Reshaping a nanobody against holo-[acyl-carrier-protein] synthase

The target is a bacterial holo-[acyl-carrier-protein] synthase, the enzyme that attaches the phosphopantetheine arm to acyl carrier protein. The sequence used here may be one domain of it.

Target sequence: MIEGIGIDIVEVERFKGAIERRGEGFLKRLFTDREILYARGKRRPEVHLAARFAAKVCVIKAFGSPLRFREVEILNEASGRPVVFAKALDKDFRISISITHDGGLAVAEALIERL

The binder is a nanobody, a single antibody domain that meets its target mainly through three loops, CDR1, CDR2 and CDR3. Its residues are numbered sequentially along the chain, not by an antibody scheme.

Starting design: EVQLVESGGGLVQAGDSLRLSCTASGRTDDIFSTAWFRQAPGKEREFVSVIDWITGRTDYADSVRGRFSISADSAKNTVYLQMNSLKPEDTAVYYCAVADDYGGGRVGRPELYSHWGQGTQVTVSS

The site on the target mixes grease and charge. Its helices offer F15, F26, L30, F53, V57, I60 and F69 as nonpolar surface, with the arginines R14, R22 and R29 among them. A strand brings in D8, an acid, beside I9. In the starting design, the binder's F32 in CDR1 and I54 in CDR2 pack on nonpolar target residues, as does Y102 in CDR3. The binder's R57 forms a salt bridge with the target's D8, while its acids D30, D100 and D101 pair with target arginines.

Both the structures and the outcomes below are computed: a model generates each interface and a score predicts its effect on binding, so nothing here is measured. Each step makes one or two swaps in the parent, the best design so far, and a swap is kept only if the new design is predicted to be better.

The first step is F32W/R57K, one swap in CDR1 and one in CDR2. It is a better predicted binder, and becomes the parent. F32 packs on the target's F26 and L30; W32 keeps both and adds F53 and F69. K57 holds what R57 held, a salt bridge with D8 and a side-chain H-bond to the backbone of I9. The larger aromatic surface of tryptophan probably helps, though the two swaps are not separated.

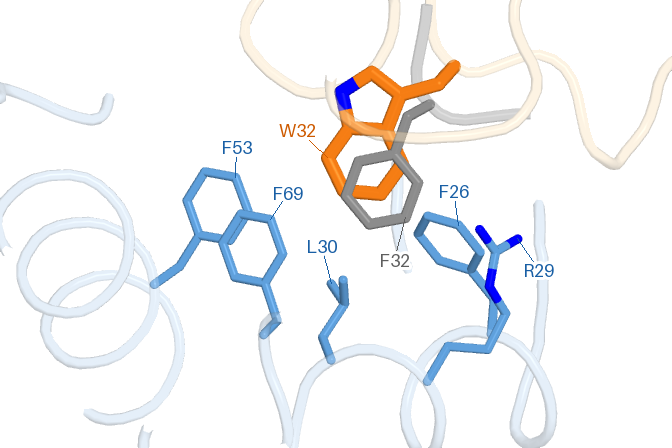
F32W, with the old side chain in gray, the new one in orange and the target's F26, R29, L30, F53 and F69 in blue. Each close-up shows one of several predicted models, with close polar atoms joined by dashes; the text counts only contacts that most of the models share.

Next comes V107T/L112N, both in CDR3. This pair brings a predicted loss, so the parent stays. Neither position has a steady contact with the target before or after, and the binder's Y102 even gains packing on the target's V57. The contacts do not explain the result. Both swaps trade a nonpolar side chain for a polar one, which might disturb the loop itself, but that is only a guess.

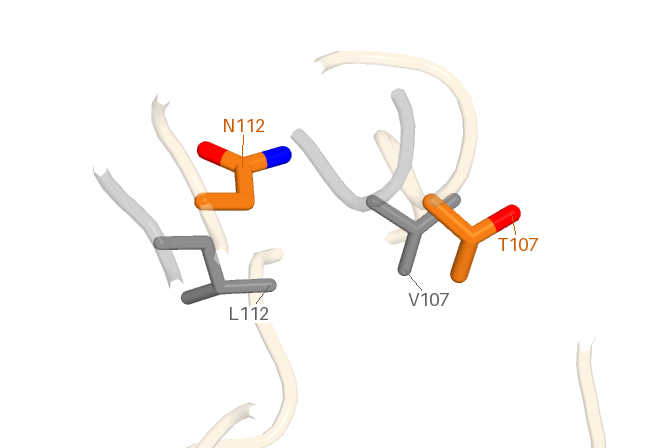
V107T and L112N in CDR3, with no target residue close enough to be drawn.

The following step is T55H/Y102W, which changes CDR2 and CDR3 together. It is computed to be favorable and becomes the new parent. T55 packs only on the target's F53. H55 also packs on D8 and V57, its side chain H-bonds to D8, and its backbone H-bonds to R14. W102 keeps Y102's packing on I60 and F69 and adds V57 and K61. Both new side chains are larger and aromatic, which likely suits this mostly nonpolar surface, but the gain belongs to the pair.

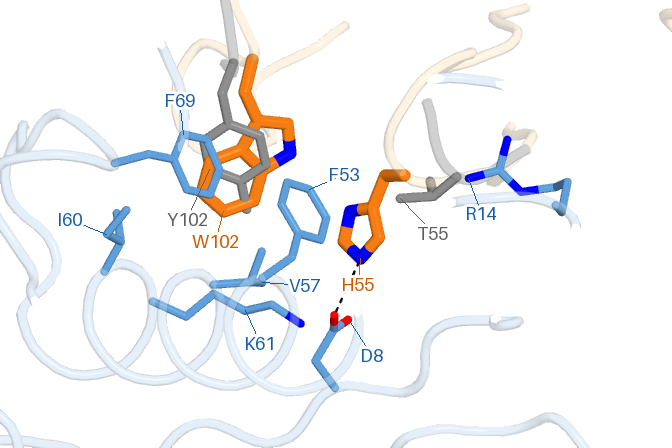
T55H and Y102W, with the target's D8, R14, F53, V57, I60, K61 and F69.

D29L/W32F, both in CDR1, is the next pair. It is predicted to be strongly deleterious, and the parent is kept. W32 packs on the target's F26, L30, F53 and F69, whereas F32 keeps only L30. L29 makes no steady contact, where D29 lies only lightly against R22. Nearby, the backbone H-bond from the binder's I31 to R22 is lost, and so is I54's packing on R22 and F26. The smaller ring probably covers less of the nonpolar patch, though L29 may share the blame.

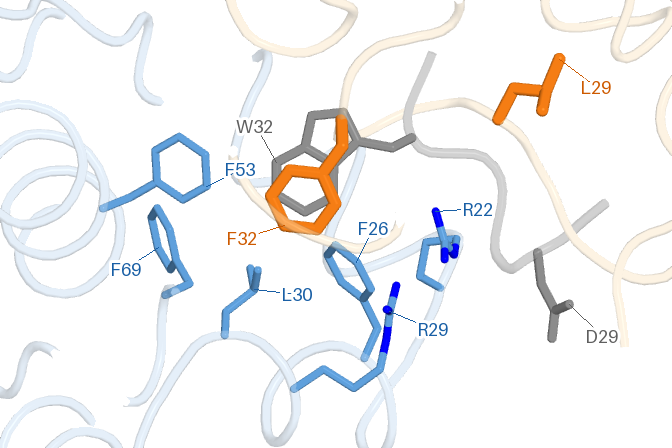
W32F and D29L, with the target's R22, F26, R29, L30, F53 and F69.

Another step joins D29E in CDR1 to I54F in CDR2. The result is a large predicted loss, and the parent stands. I54 packs on the target's R22, F26 and F53; F54 keeps the first two, picks up A18 and loses F53. Backbone H-bonds to R14 from W53 and I54 disappear, as does K57's H-bond to the backbone of I9. E29, meanwhile, gains a backbone H-bond to R22. The bulkier ring at 54 may fit this spot less well, and the new contacts evidently do not compensate.

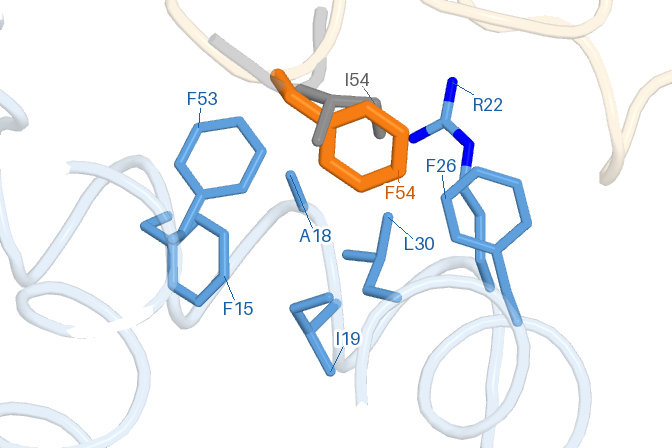
I54F, with the target's F15, A18, I19, R22, F26, L30 and F53.

W32K/H55R puts a long, positively charged side chain at each of two central positions. It is a far poorer predicted binder, so the parent carries on. In the parent, W32 covers four nonpolar target residues, while H55 reaches D8, F53 and V57. The model gives no placement of the variant that can be trusted, so its new contacts cannot be read. A plausible reason is that lysine at 32 sets a charge against a greasy patch; arginine at 55 could in principle pair with D8, so its part is unclear.

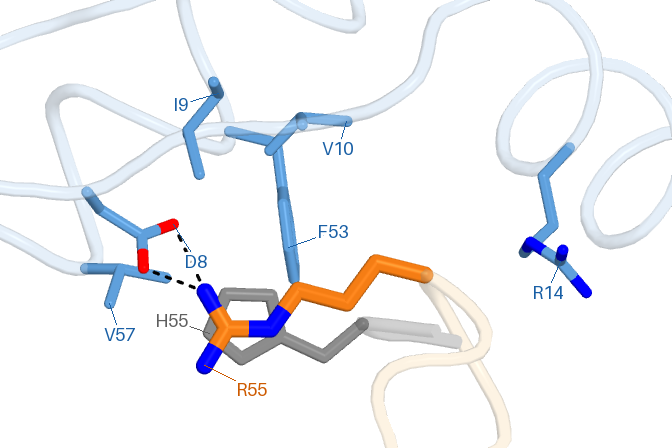
H55R, with the target's D8, I9, V10, R14, F53 and V57.

The next step is D30T/I54P, in CDR1 and CDR2. The pair is computed to be highly unfavorable, and the parent is unchanged. D30 lies only lightly against the target's R29, while I54 packs on R22, F26 and F53 and gives a backbone H-bond to R14. The variant's pose is too uncertain to show what replaces these. Proline has no backbone N-H and a rigid ring, so it may upset the loop at 54.

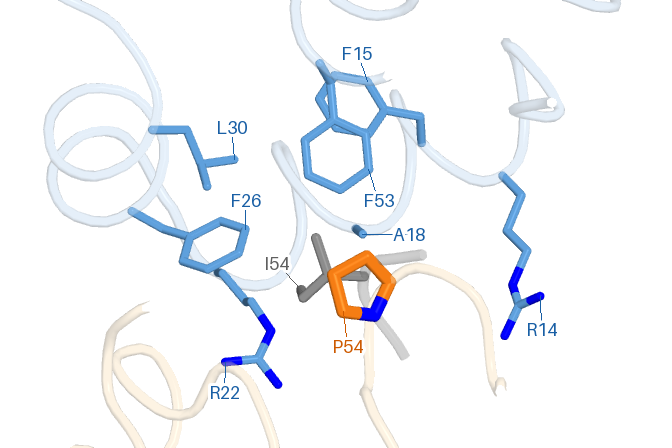
I54P, with the target's R14, F15, A18, R22, F26, L30 and F53.

G56S/R106Y follows, with one swap in CDR2 and one in CDR3. Prediction puts it far below the parent, which is retained. G56 merely grazes the target's R14, but the side chain of R106 H-bonds to the backbone of G64. No reliable pose shows whether Y106 finds a partner of its own. Losing the arginine's charged, H-bonding end is a likely cost, though S56 cannot be cleared.

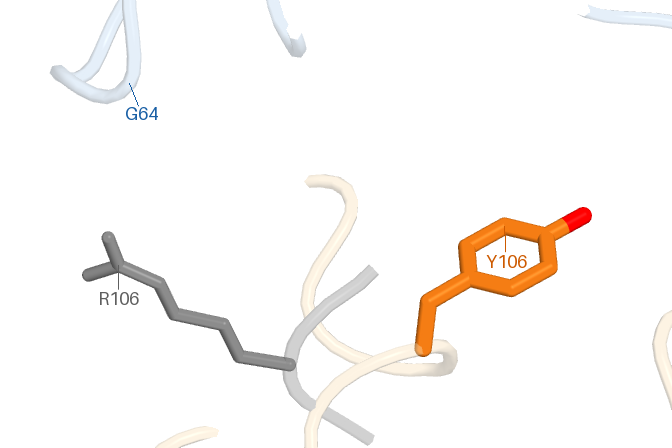
R106Y, laid onto the parent's pose, with the target's G64.

Now D29F/G56D swaps an acid for an aromatic ring in CDR1 and places a new acid in CDR2. A severe predicted loss results, and the parent remains. Both original residues have only slight contact, D29 with the target's R22 and G56 with R14. An acid at 56 might have been expected to suit R14, yet the model finds no dependable pose. The contacts do not say which swap does the harm.

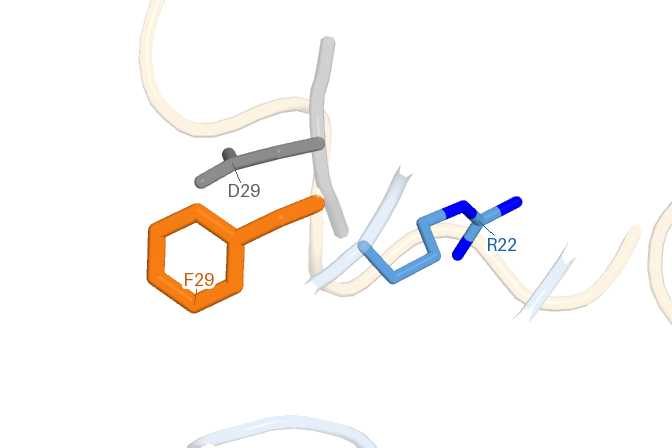
D29F, with the target's R22.

H55Y/W102I alters the two positions that changed together earlier. It is predicted to be much worse than the parent, which keeps its place. H55 H-bonds to the target's D8 and packs on F53 and V57; W102 packs on V57, I60, K61 and F69. The modelled pose of the variant is not trustworthy enough to list new contacts. Isoleucine is nonpolar but much smaller than tryptophan, so lost coverage at 102 is a reasonable suspicion, with Y55 possibly contributing.

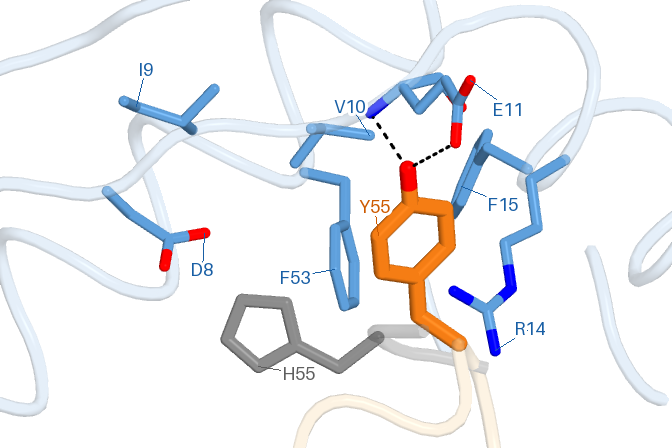
H55Y, with the target's D8, I9, V10, E11, R14, F15 and F53.

With W53I/W102S, two tryptophans go at once, one from CDR2 and one from CDR3. The predicted loss is large, and the parent holds. W53 touches the target through a backbone H-bond to R14, while W102 packs broadly on V57, I60, K61 and F69. Again the variant has no pose worth reading. Serine is small and polar, so it probably leaves much of that surface uncovered; what W53I adds is unknown.

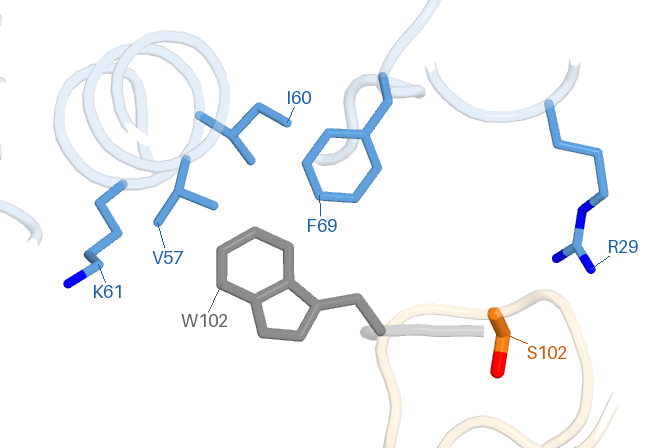
W102S, laid onto the parent's pose, with the target's R29, V57, I60, K61 and F69.

D30G/R106L removes one charge from CDR1 and one from CDR3. It is a much poorer predicted binder, and the parent stays in place. G30 sits lightly near the target's R22, F26 and R29, where D30 only brushes R29. L106 gains packing on V57 but gives up the side-chain H-bond to the backbone of G64. That lost polar contact may matter more than the new nonpolar one, although losing the acid at 30 could also count.

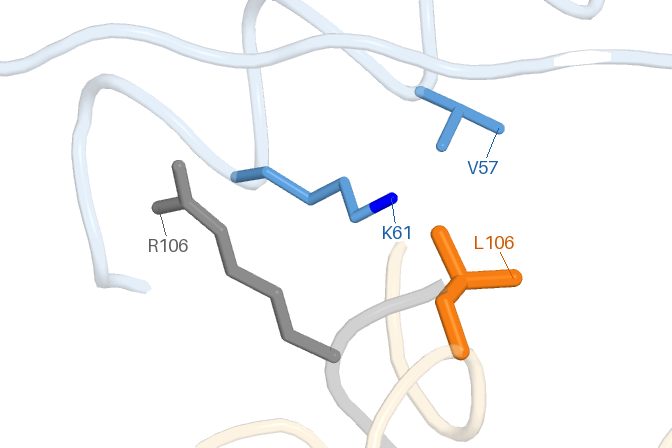
R106L, with the parent laid onto the new pose and the target's V57 and K61.

Two neighbors in CDR2 change in I54S/G56W. This is predicted to be strongly deleterious, and the parent goes forward. I54 is the residue that packs on the target's R22, F26 and F53, while G56 has only a faint contact with R14. The variant's placement is unresolved. Serine offers little nonpolar surface at 54, and tryptophan is very bulky where there was no side chain, so either swap could be responsible.

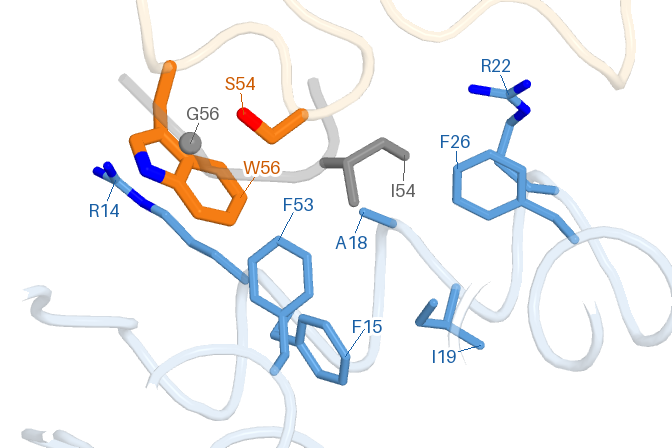
I54S and G56W, with the target's R14, F15, A18, I19, R22, F26 and F53.

D29Q/D101R takes away two acids and adds a base. The computed outcome is a large loss, and the parent is kept. In the parent, D29 lies lightly against the target's R22, and D101 lightly against R29. No firm pose emerges for the variant. An arginine at 101 would bring positive charge toward a positively charged part of the target, which probably repels, but the effect of Q29 is not isolated.

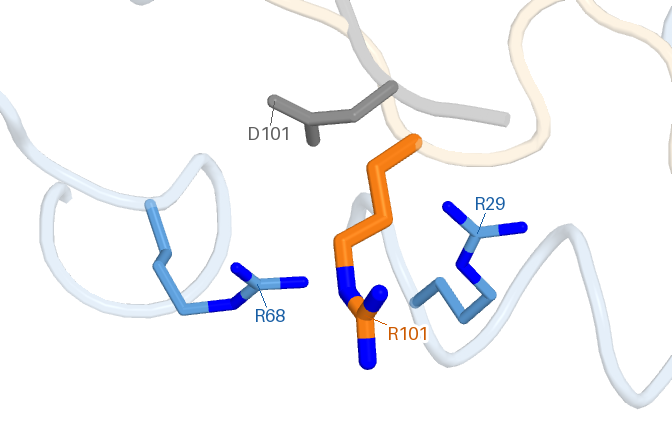
D101R, laid onto the parent's pose, with the target's R29 and R68.

The pair D29M/K57E comes next, in CDR1 and CDR2. It is predicted to be a loss, a plain one rather than a large one, and the parent stays. M29 packs on the target's R22, more than D29 does. K57, however, H-bonds through its side chain to the backbone of I9, and E57 instead sits close to D8, acid near acid. That repulsion is the likeliest cause.

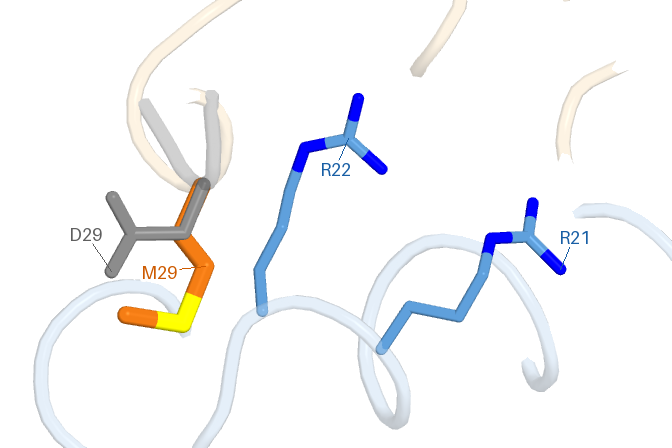
D29M, with the target's R21 and R22.

D30N/D101M removes an acid from CDR1 and another from CDR3. It is computed to be far less favorable than the parent, which is retained. N30 lies as lightly against the target's R29 as D30 does, while M101 has no steady contact at all. The whole binder also shifts in the model, so the damage cannot be pinned to one residue. Less negative charge near the target's arginines may be part of it.

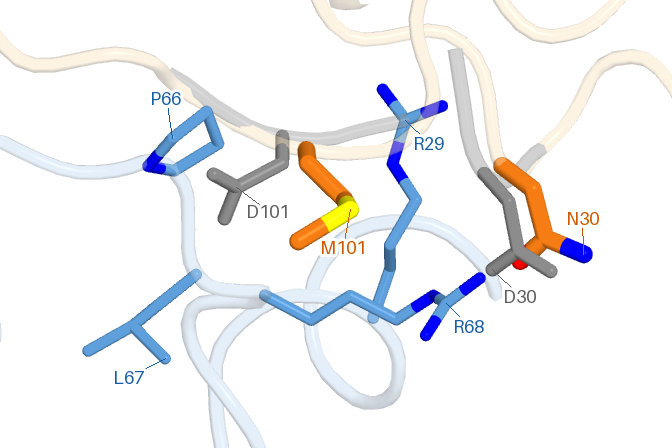
D30N and D101M, with the parent laid onto the new pose and the target's R29, P66, L67 and R68.

The last step is K57A/D100F, in CDR2 and CDR3. It brings a large predicted loss, so the parent stands. A57 makes no steady contact, which removes K57's H-bond to the backbone of I9. F100 only grazes R29, where D100's backbone H-bonds to it. The backbone H-bonds to R14 from W53, I54 and H55 also vanish, and a new salt bridge between D30 and R29 does not make up for it. Alanine is too short to replace lysine's reach, a probable part of the cost.

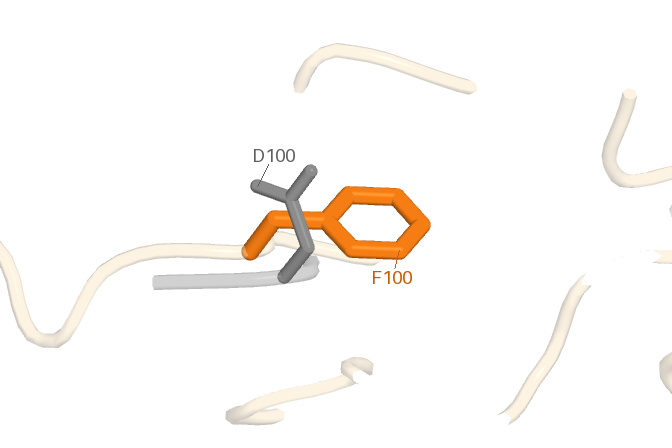
D100F in CDR3, with no target residue close enough to be drawn.

The overall best is therefore the starting design carrying F32W, T55H, R57K and Y102W, and it is predicted to bind far better than the start.

Final design: EVQLVESGGGLVQAGDSLRLSCTASGRTDDIWSTAWFRQAPGKEREFVSVIDWIHGKTDYADSVRGRFSISADSAKNTVYLQMNSLKPEDTAVYYCAVADDWGGGRVGRPELYSHWGQGTQVTVSS

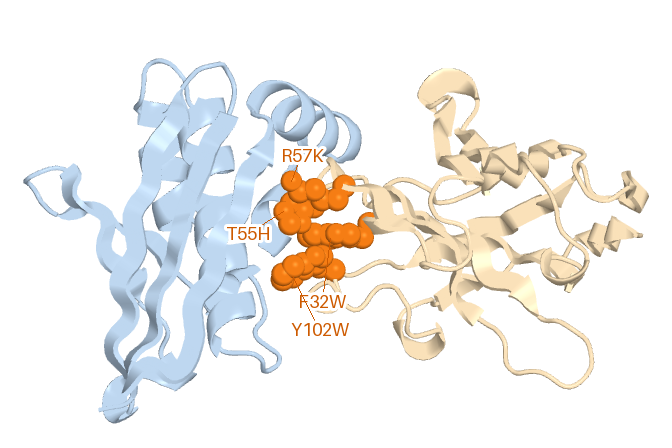
The whole final complex, with the target in pale blue, the binder in pale orange and the side chains that differ from the start as orange spheres.

What does this target want from a binder? Nearly every lesson comes from paired swaps, so each is a leaning of the predictions rather than a proven rule. They favor broad aromatic side chains over the nonpolar surface: tryptophan at 32, over the target's F26, L30, F53 and F69, and tryptophan at 102, over V57, I60, K61 and F69. Designs with phenylalanine or lysine at 32, or isoleucine or serine at 102, all do much worse in the parent.

Between them, position 54 favors isoleucine, a compact nonpolar side chain; phenylalanine, proline and serine all appear in losing pairs. Position 55 favors histidine, which both packs and H-bonds to the target's D8, over the arginine and tyrosine tried there. Position 57 wants a positively charged side chain near D8 that can reach the backbone of I9. Lysine serves, while glutamate and alanine fall in losing pairs. At 106, arginine, with its H-bond to the backbone of G64, is favored over tyrosine and leucine.

Around the target's arginines, it seems wise to keep the binder's acids at 30, 100 and 101, and to avoid adding positive charge there. Position 29 is less clear: even glutamate, which keeps the charge, appears in a losing pair. Glycine at 56 and tryptophan at 53 are also best left alone, as are V107 and L112, although the contacts do not show why. In short, the predictions favor wide aromatic cover at the center, a base near D8, acids near the arginines, and little change elsewhere.